Side-chain replacements in a nanobody against a DUF4174 domain-containing protein

The target is a DUF4174 domain-containing protein from Cyanophyceae.

Target sequence: MFNLGSYQWKNRLLLVFAPTESSPNYQQQMQLLQRQAAGLNDRDLLVIELFKEGESRIENQIIDESTAAQLRNRFNITSEEFSVILVGKDGTQKRRDKSPVTPDIIFKQIDAMPMRRQEMQQRRS

Starting nanobody, numbered sequentially along the chain: QVQLVESGGGMVQPGGSLRLSCAASGFTFSYFYMSWVRRAPGKGPEWVSVIDDDGDSTSYADSVEGRFTISRDNAKNTLYLQMNSLKPEDTALYYCARTFMLSSGIRLDYWGQGTQVTVSS

Structure prediction before any mutation:
Amino acid sequence: MFNLGSYQWKNRLLLVFAPTESSPNYQQQMQLLQRQAAGLNDRDLLVIELFKEGESRIENQIIDESTAAQLRNRFNITSEEFSVILVGKDGTQKRRDKSPVTPDIIFKQIDAMPMRRQEMQQRRS
Amino acid sequence: QVQLVESGGGMVQPGGSLRLSCAASGFTFSYFYMSWVRRAPGKGPEWVSVIDDDGDSTSYADSVEGRFTISRDNAKNTLYLQMNSLKPEDTALYYCARTFMLSSGIRLDYWGQGTQVTVSS
Repeated sequence: MFNLGSYQWKNRLLLVFAPTESSPNYQQQMQLLQRQAAGLNDRDLLVIELFKEGESRIENQIIDESTAAQLRNRFNITSEEFSVILVGKDGTQKRRDKSPVTPDIIFKQIDAMPMRRQEMQQRRS
Repeated sequence: QVQLVESGGGMVQPGGSLRLSCAASGFTFSYFYMSWVRRAPGKGPEWVSVIDDDGDSTSYADSVEGRFTISRDNAKNTLYLQMNSLKPEDTALYYCARTFMLSSGIRLDYWGQGTQVTVSS
């Protein structure tokens, strides 16, 4: 069973909600994110694609339709809504955007968090 | 609704050249990375090359680097593979594939039907 709690204290999550994979906002958001794959990896940031209709995914794992529906309900996502939600390593929502967001904005917010600053110091030794 | 149609394959002698094309429709081509993948007889798929969404960054498998060139024309929704100095080992069915680059690696979510390339004397 897929469970967001299994990523707590391991990963940050970027939830990309869209009605279908044909949504222009979803496609633009994925275009922006894939240009920054190294930056996502460096911040332990996983992208979760959540559709009302279509194959929802976390990385290369398919998320079944009932789980995707539960997540849409949990975050109050309406049927035609596009939204991007950042969830921190502590499991709490840090931001919500109703249009595509550049990774630079997401990275700046992550890089200002105390846990991220500690991570960057440890990786530099 | 997503369609990828490869063309330009054929029979060629070793040392020859071919240019493959892939016509894309049913999605916003300029938003996606694109790949070429090949499948030799009796073998599984082998990744050949990837190009980013605007054509600025490309990458190749070691076996084809220096001989093959991937390119794209976003105004025509077309992906290309220029294949030079062809070897018998390049004989395969060549597919274009729609591509995502993710933190966990590369994902190929739609493939065409392929175009056959045969390199033999």

Every structure here is a computed model of the complex, so each outcome is a prediction rather than a measurement.

1. S57->T + L102->F + S104->D is expected to reduce affinity sharply. In the starting design, our first parent, S104 of CDR3 hydrogen bonds to target E59 through both backbone and side chain, L102 only grazes the target, and S57 makes no steady contact. The variant cannot be placed reliably. A carboxylate beside E59 is a plausible culprit, although the three replacements cannot be separated.

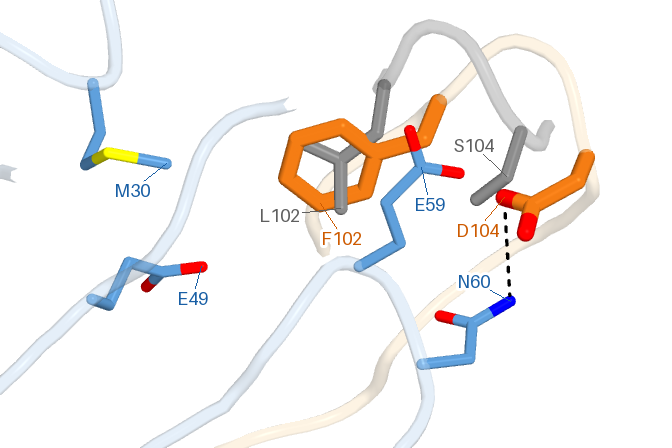
L102->F and S104->D near target M30, E49 and E59, with old side chains gray, new ones orange and target residues blue. The close-ups each come from a single predicted structure, whose polar contacts are dashed; the text counts only contacts that most of the models share.

2. S103->V + R107->N is computed to be strongly unfavorable. The parent's S103 rests against target N41 and hydrogen bonds to E59, while its R107 forms a salt bridge with target E49 and bonds to the E59 backbone. Valine lacks the hydroxyl and asparagine lacks the charge and reach; either loss could explain why no convincing complex emerges.

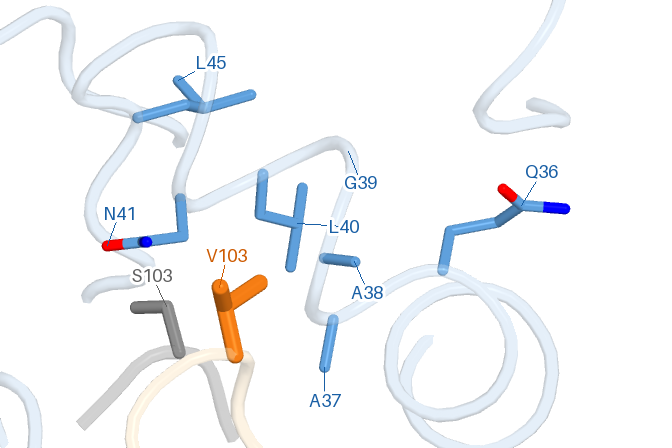
S103->V, laid onto the parent's pose, beside target A37, L40, N41 and L45.

3. With D54->E, predicted binding is essentially unchanged. Either acid at this CDR2 position pairs with target R35, which presumably accommodates the extra methylene. Elsewhere, the salt bridge from binder R98 to target E21 drops out. The parent stays as it is.

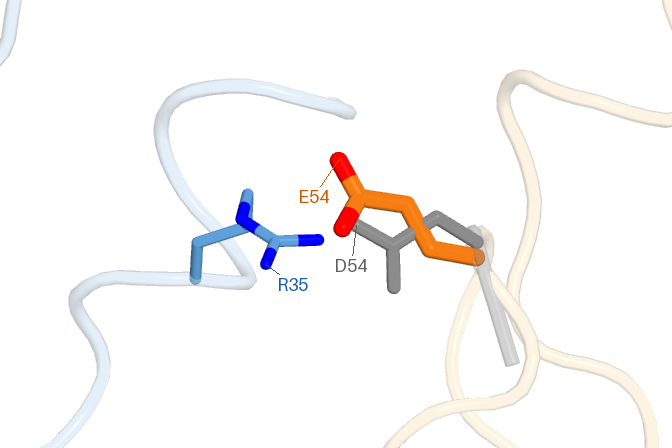
D54->E beside target R35.

4. Y31->F + M101->I + I106->M is expected to help, and this variant becomes the parent. In CDR1, F31 lies against target Q27, Q28 and Q31 just as tyrosine does. In CDR3, I101 loses a backbone hydrogen bond to target Q34, and M106 only brushes target N60. The gains appear nearby: binder L102 settles onto target M30 and V47, and binder S103 adds a backbone bond to target E59. Better seating of the loop may be the benefit, but no single replacement can take credit.

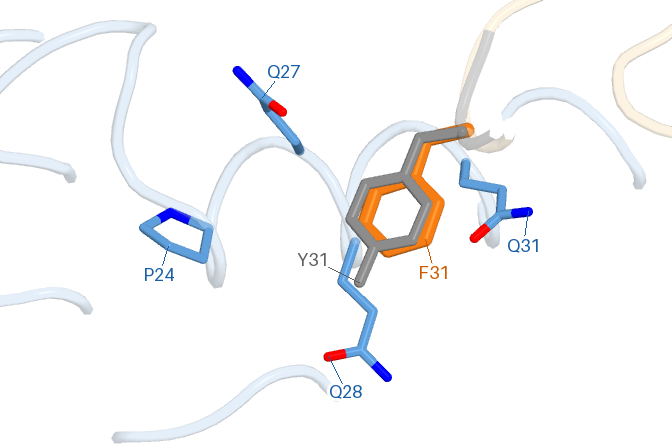
Y31->F among target P24, Q27, Q28 and Q31.

5. Predicted binding is reduced by F100->M + L102->H + S103->N. In the parent, F100 and L102 share target M30, with L102 also reaching V47 and E59, while S103 sits against target L40 and N41. The variant has no dependable pose. Removing the phenyl ring and introducing polar histidine may spoil this hydrophobic patch, and asparagine may crowd its neighbors.

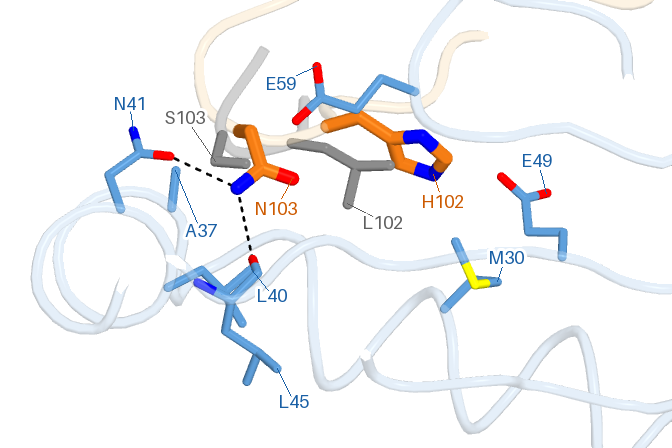
S103->N and L102->H near target M30, L40, N41 and E59.

6. L102->V is expected to hurt, and leaves the binder's placement uncertain. Valine is still hydrophobic, but it is shorter and branches next to the backbone. It probably cannot reproduce leucine's fit against target M30, V47 and E59.

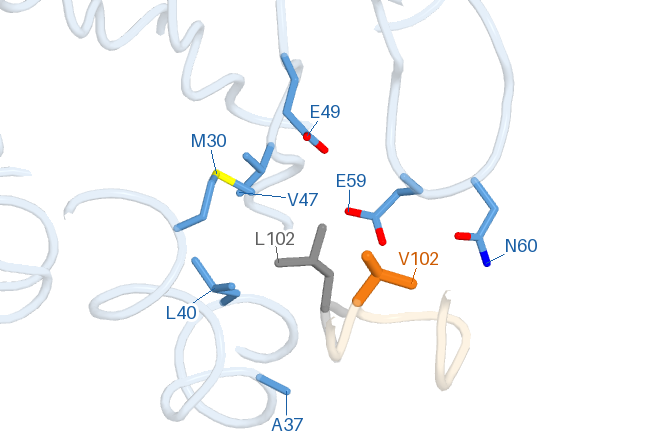
L102->V with target M30, V47 and E59.

7. For D53->Y + L102->Y + S104->N, predicted binding is greatly reduced. The parent's D53, in CDR2, hydrogen bonds to target Q31 and forms a salt bridge with R35 that tyrosine cannot make. The variant also puts a bulky phenol at leucine's site and alters the serine that bonds to target E59. Without a trustworthy pose, all three remain suspects.

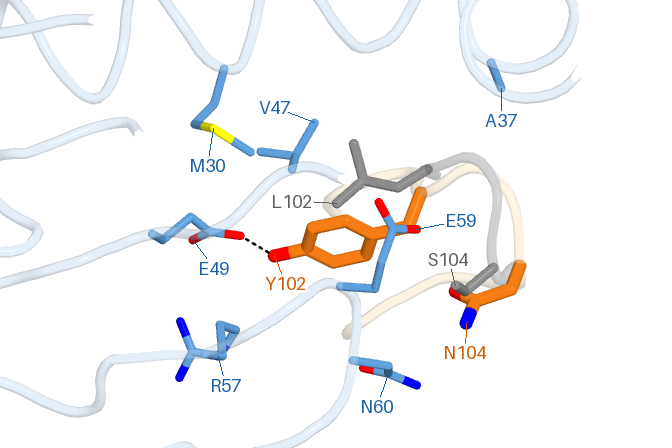
L102->Y and S104->N near target M30, V47, E59 and N60.

8. F31->G + L102->W is computed to be unfavorable. Glycine removes the ring that covers Q27, Q28 and Q31 on the target helix, while tryptophan may be too large for the site at target M30 and V47. The modeled complex is too uncertain to distinguish these explanations.

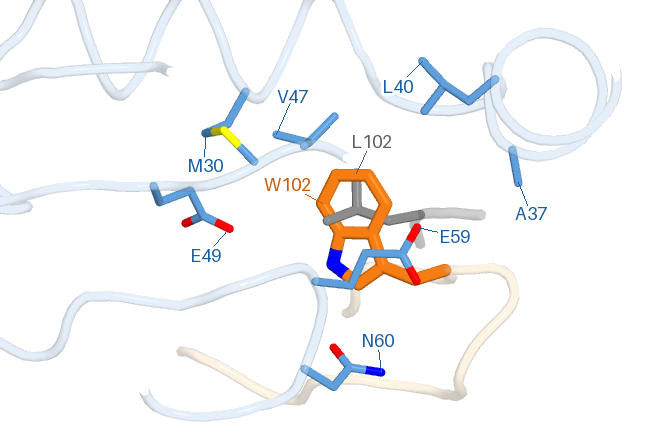
L102->W near target M30, A37, L40 and V47.

9. D52->N is expected to enhance affinity and is carried forward. Neither residue at this CDR2 position touches the target steadily, and binder S103 actually loses its packing against target N41, so the contacts do not explain the gain. Removing a charge next to the binder's own D53 and D54 might ease repulsion within the loop, but that is conjecture.

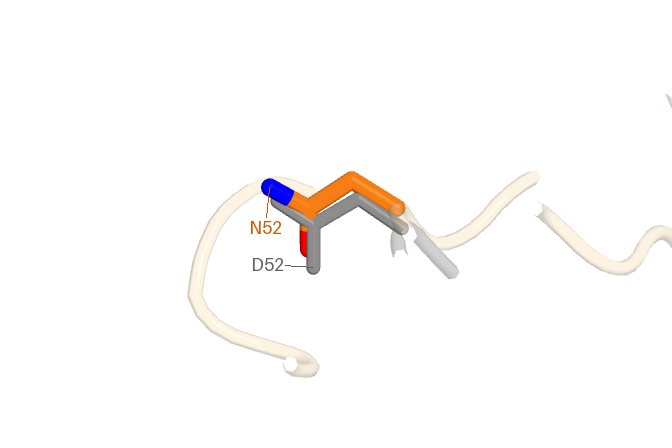
D52->N, with no target residue close enough to be drawn.

10. R98->H + S103->V + D109->E is expected to hurt badly. In this parent, the S103 hydroxyl hydrogen bonds to the target backbone at L40, N41 and L45, which valine's side chain cannot do. Histidine is unlikely to preserve the salt bridge from binder R98 to target E21, and glutamate at 109 retains a negative charge near that same acid. No reliable pose is available to show which matters most.

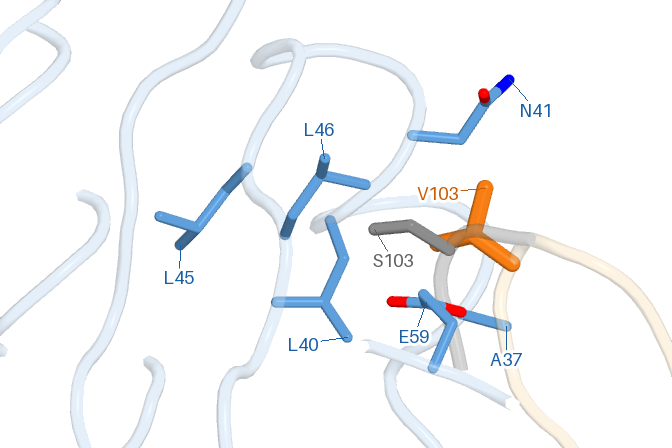
S103->V beside target L40, N41, L45 and E59.

11. S30->F + S104->L + D109->P is computed to be highly unfavorable, with no well-defined complex. The parent's S30 backbone bonds to target Q31, its S104 bonds to target E59, and its D109 lies near target E21. Added bulk in CDR1, a purely nonpolar group beside E59, or proline's constraint on the CDR3 backbone could each contribute.

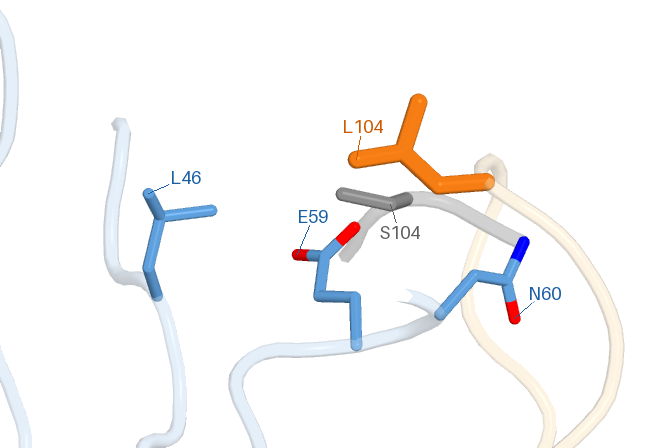
S104->L near target L46, E59 and N60.

12. With T28->I + S104->R, predicted binding is greatly improved, and both replacements enter the parent. In CDR1, threonine's hydrogen bond to target Q27 gives way to isoleucine packing against P24 and Q27, with a backbone bond to Q27. Binder R104 gives up serine's side-chain bond to target E59, but keeps the backbone bond and packing and extends to target L46. Arginine plausibly suits this spot because its long aliphatic stem can cover leucine while its charge complements a nearby acid. Both sites gain packing, so the credit cannot be divided.

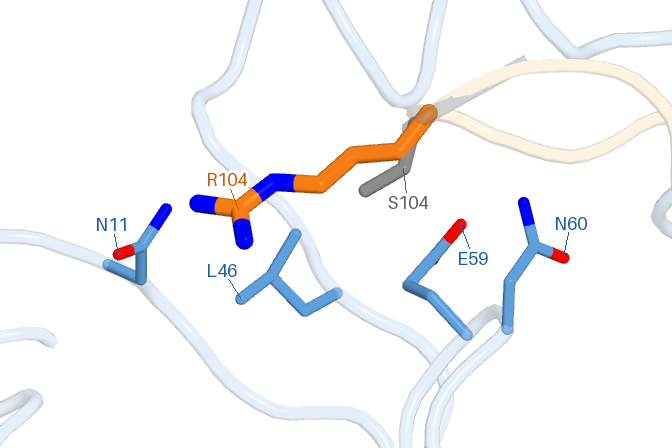
S104->R among target N11, L46, E59 and N60.

13. F31->Y + M106->I + D109->S is expected to reduce affinity. Locally it looks harmless: binder Y31 keeps the helix packing and adds a backbone bond to target Q34, I106 still skims target N60, and S109 removes a like charge near target E21. However, binder L102 comes away from target M30 and V47, and the contacts of binder S103 rearrange. This echoes variant 4 in reverse, suggesting that the seating of L102 matters.

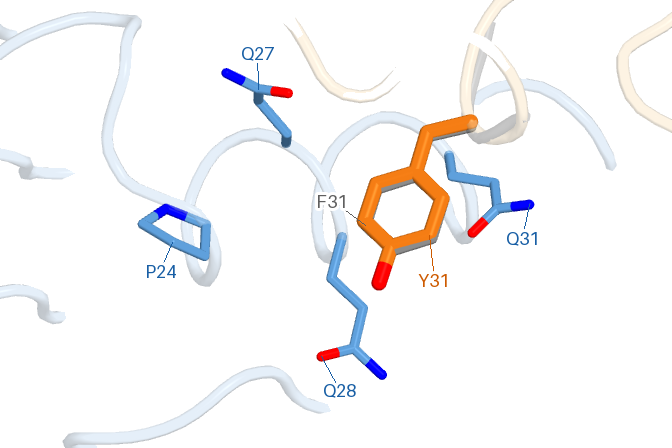
F31->Y against target P24, Q27, Q28 and Q31.

14. Y33->N is computed to be favorable and is kept in the parent. The CDR1 tyrosine simply leans on target Q34, whereas asparagine hydrogen bonds to it, so a small amide appears to be the better partner for this glutamine. Binder R104 also gains a backbone bond to target N60, while L102 loses its packing against target E59.

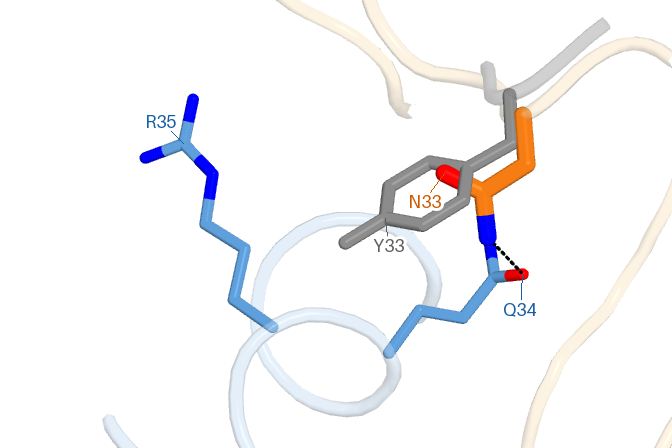
Y33->N beside target Q34 and R35.

15. Predicted binding is reduced with S103->N. Asparagine keeps the bonds to target N41 and L45 and picks up packing against L46, but loses serine's contacts with L40 and E59. Its binder neighbor R104 also lets go of target L46 and E59. The larger side chain seems to gain its new contact at the arginine's expense.

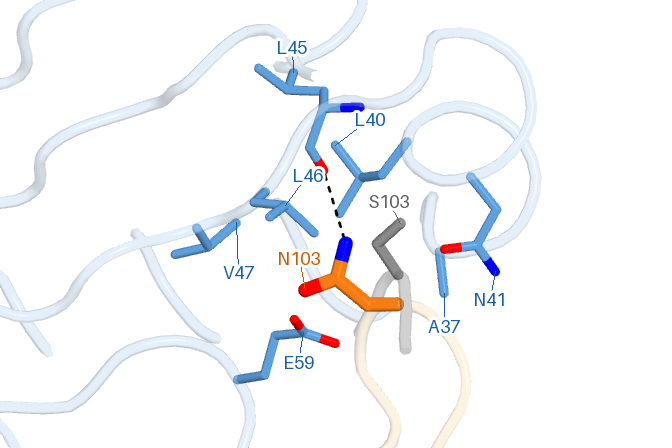
S103->N among target L40, N41, L45, L46 and E59.

16. G105->Y is expected to hurt. The CDR3 glycine scarcely reaches target N60, whereas tyrosine lies against E59 and N60 and bonds to the E59 backbone. Yet binder L102 shifts from target M30 to L40, and binder S103 loses its hold on target L40 and L45. The new contacts apparently do not repay the disturbance to the rest of the loop.

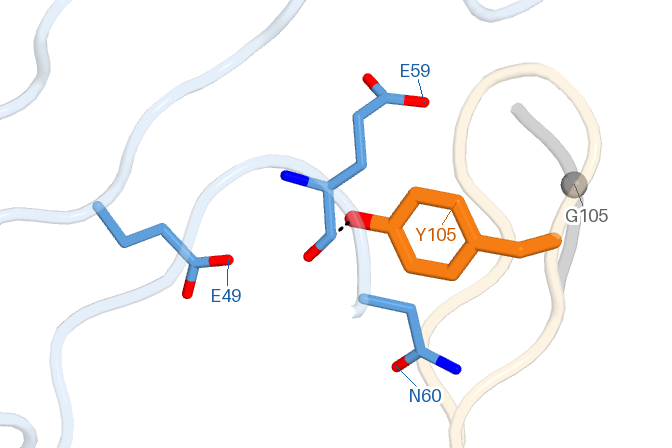
G105->Y near target E49, E59 and N60.

17. L102->I is computed to be unfavorable. Isoleucine still meets target M30 and V47, but not Q34. Hydrogen bonds also disappear from binder N33, S103 and R104 to target Q34, E59 and N60, respectively. Since the two side chains are isomers, the likely cause is shape, with branching near the backbone changing how the loop sits.

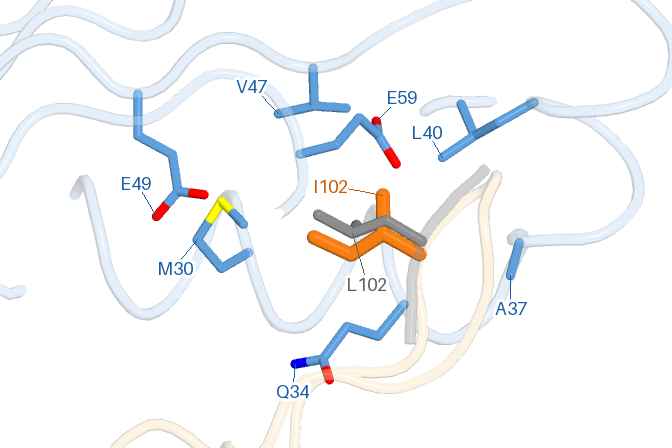
L102->I among target M30, Q34, V47 and E59.

The best design is variant 14, whose predicted binding is greatly improved over the start. It carries T28->I + Y31->F + Y33->N + D52->N + M101->I + S104->R + I106->M.

Final sequence: QVQLVESGGGMVQPGGSLRLSCAASGFIFSFFNMSWVRRAPGKGPEWVSVINDDGDSTSYADSVEGRFTISRDNAKNTLYLQMNSLKPEDTALYYCARTFILSRGMRLDYWGQGTQVTVSS

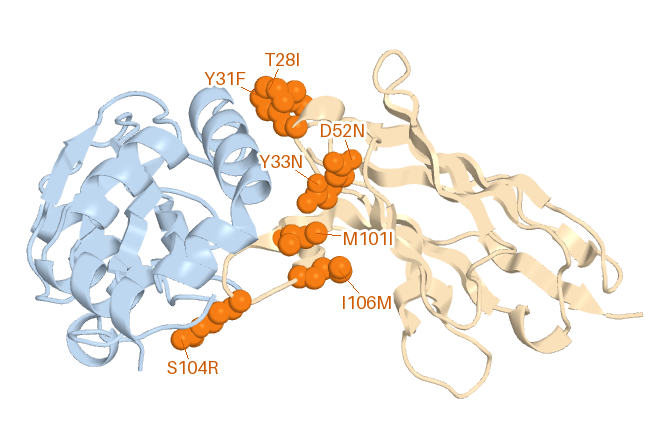
The whole final complex, with the target pale blue, the binder pale orange and side chains that differ from the start as orange spheres.

Along the target's helical stretch from P24 to R35, the predictions favor nonpolar packing alongside specific polar partners. Binder I28, F31 and F32 supply the packing around target Q27, the small amide of N33 bonds to target Q34, and the acid of D53 engages target Q31 and R35. Neutral asparagine is preferred to aspartate at binder position 52, while either acid serves at 54.

In CDR3, they favor F100 and L102 over target M30, with leucine also reaching V47. Binder position 103 is best left a small serine that bonds to the target backbone, 104 suits a long, positive arginine across target L46 and E59, and 105 does better as glycine than tyrosine. Binder R98 and R107 pair with target E21 and E49, although neither is tested alone.

The clearest things to avoid are beta-branched residues at 102 and added bulk at 103 or 105. Rings at 102, aspartate, asparagine or leucine at 104, and removal of the salt-bridging side chains also fare poorly, though only in combination with other replacements. Above all, the predictions favor keeping binder residues 102 to 104 seated over adding a contact that displaces them.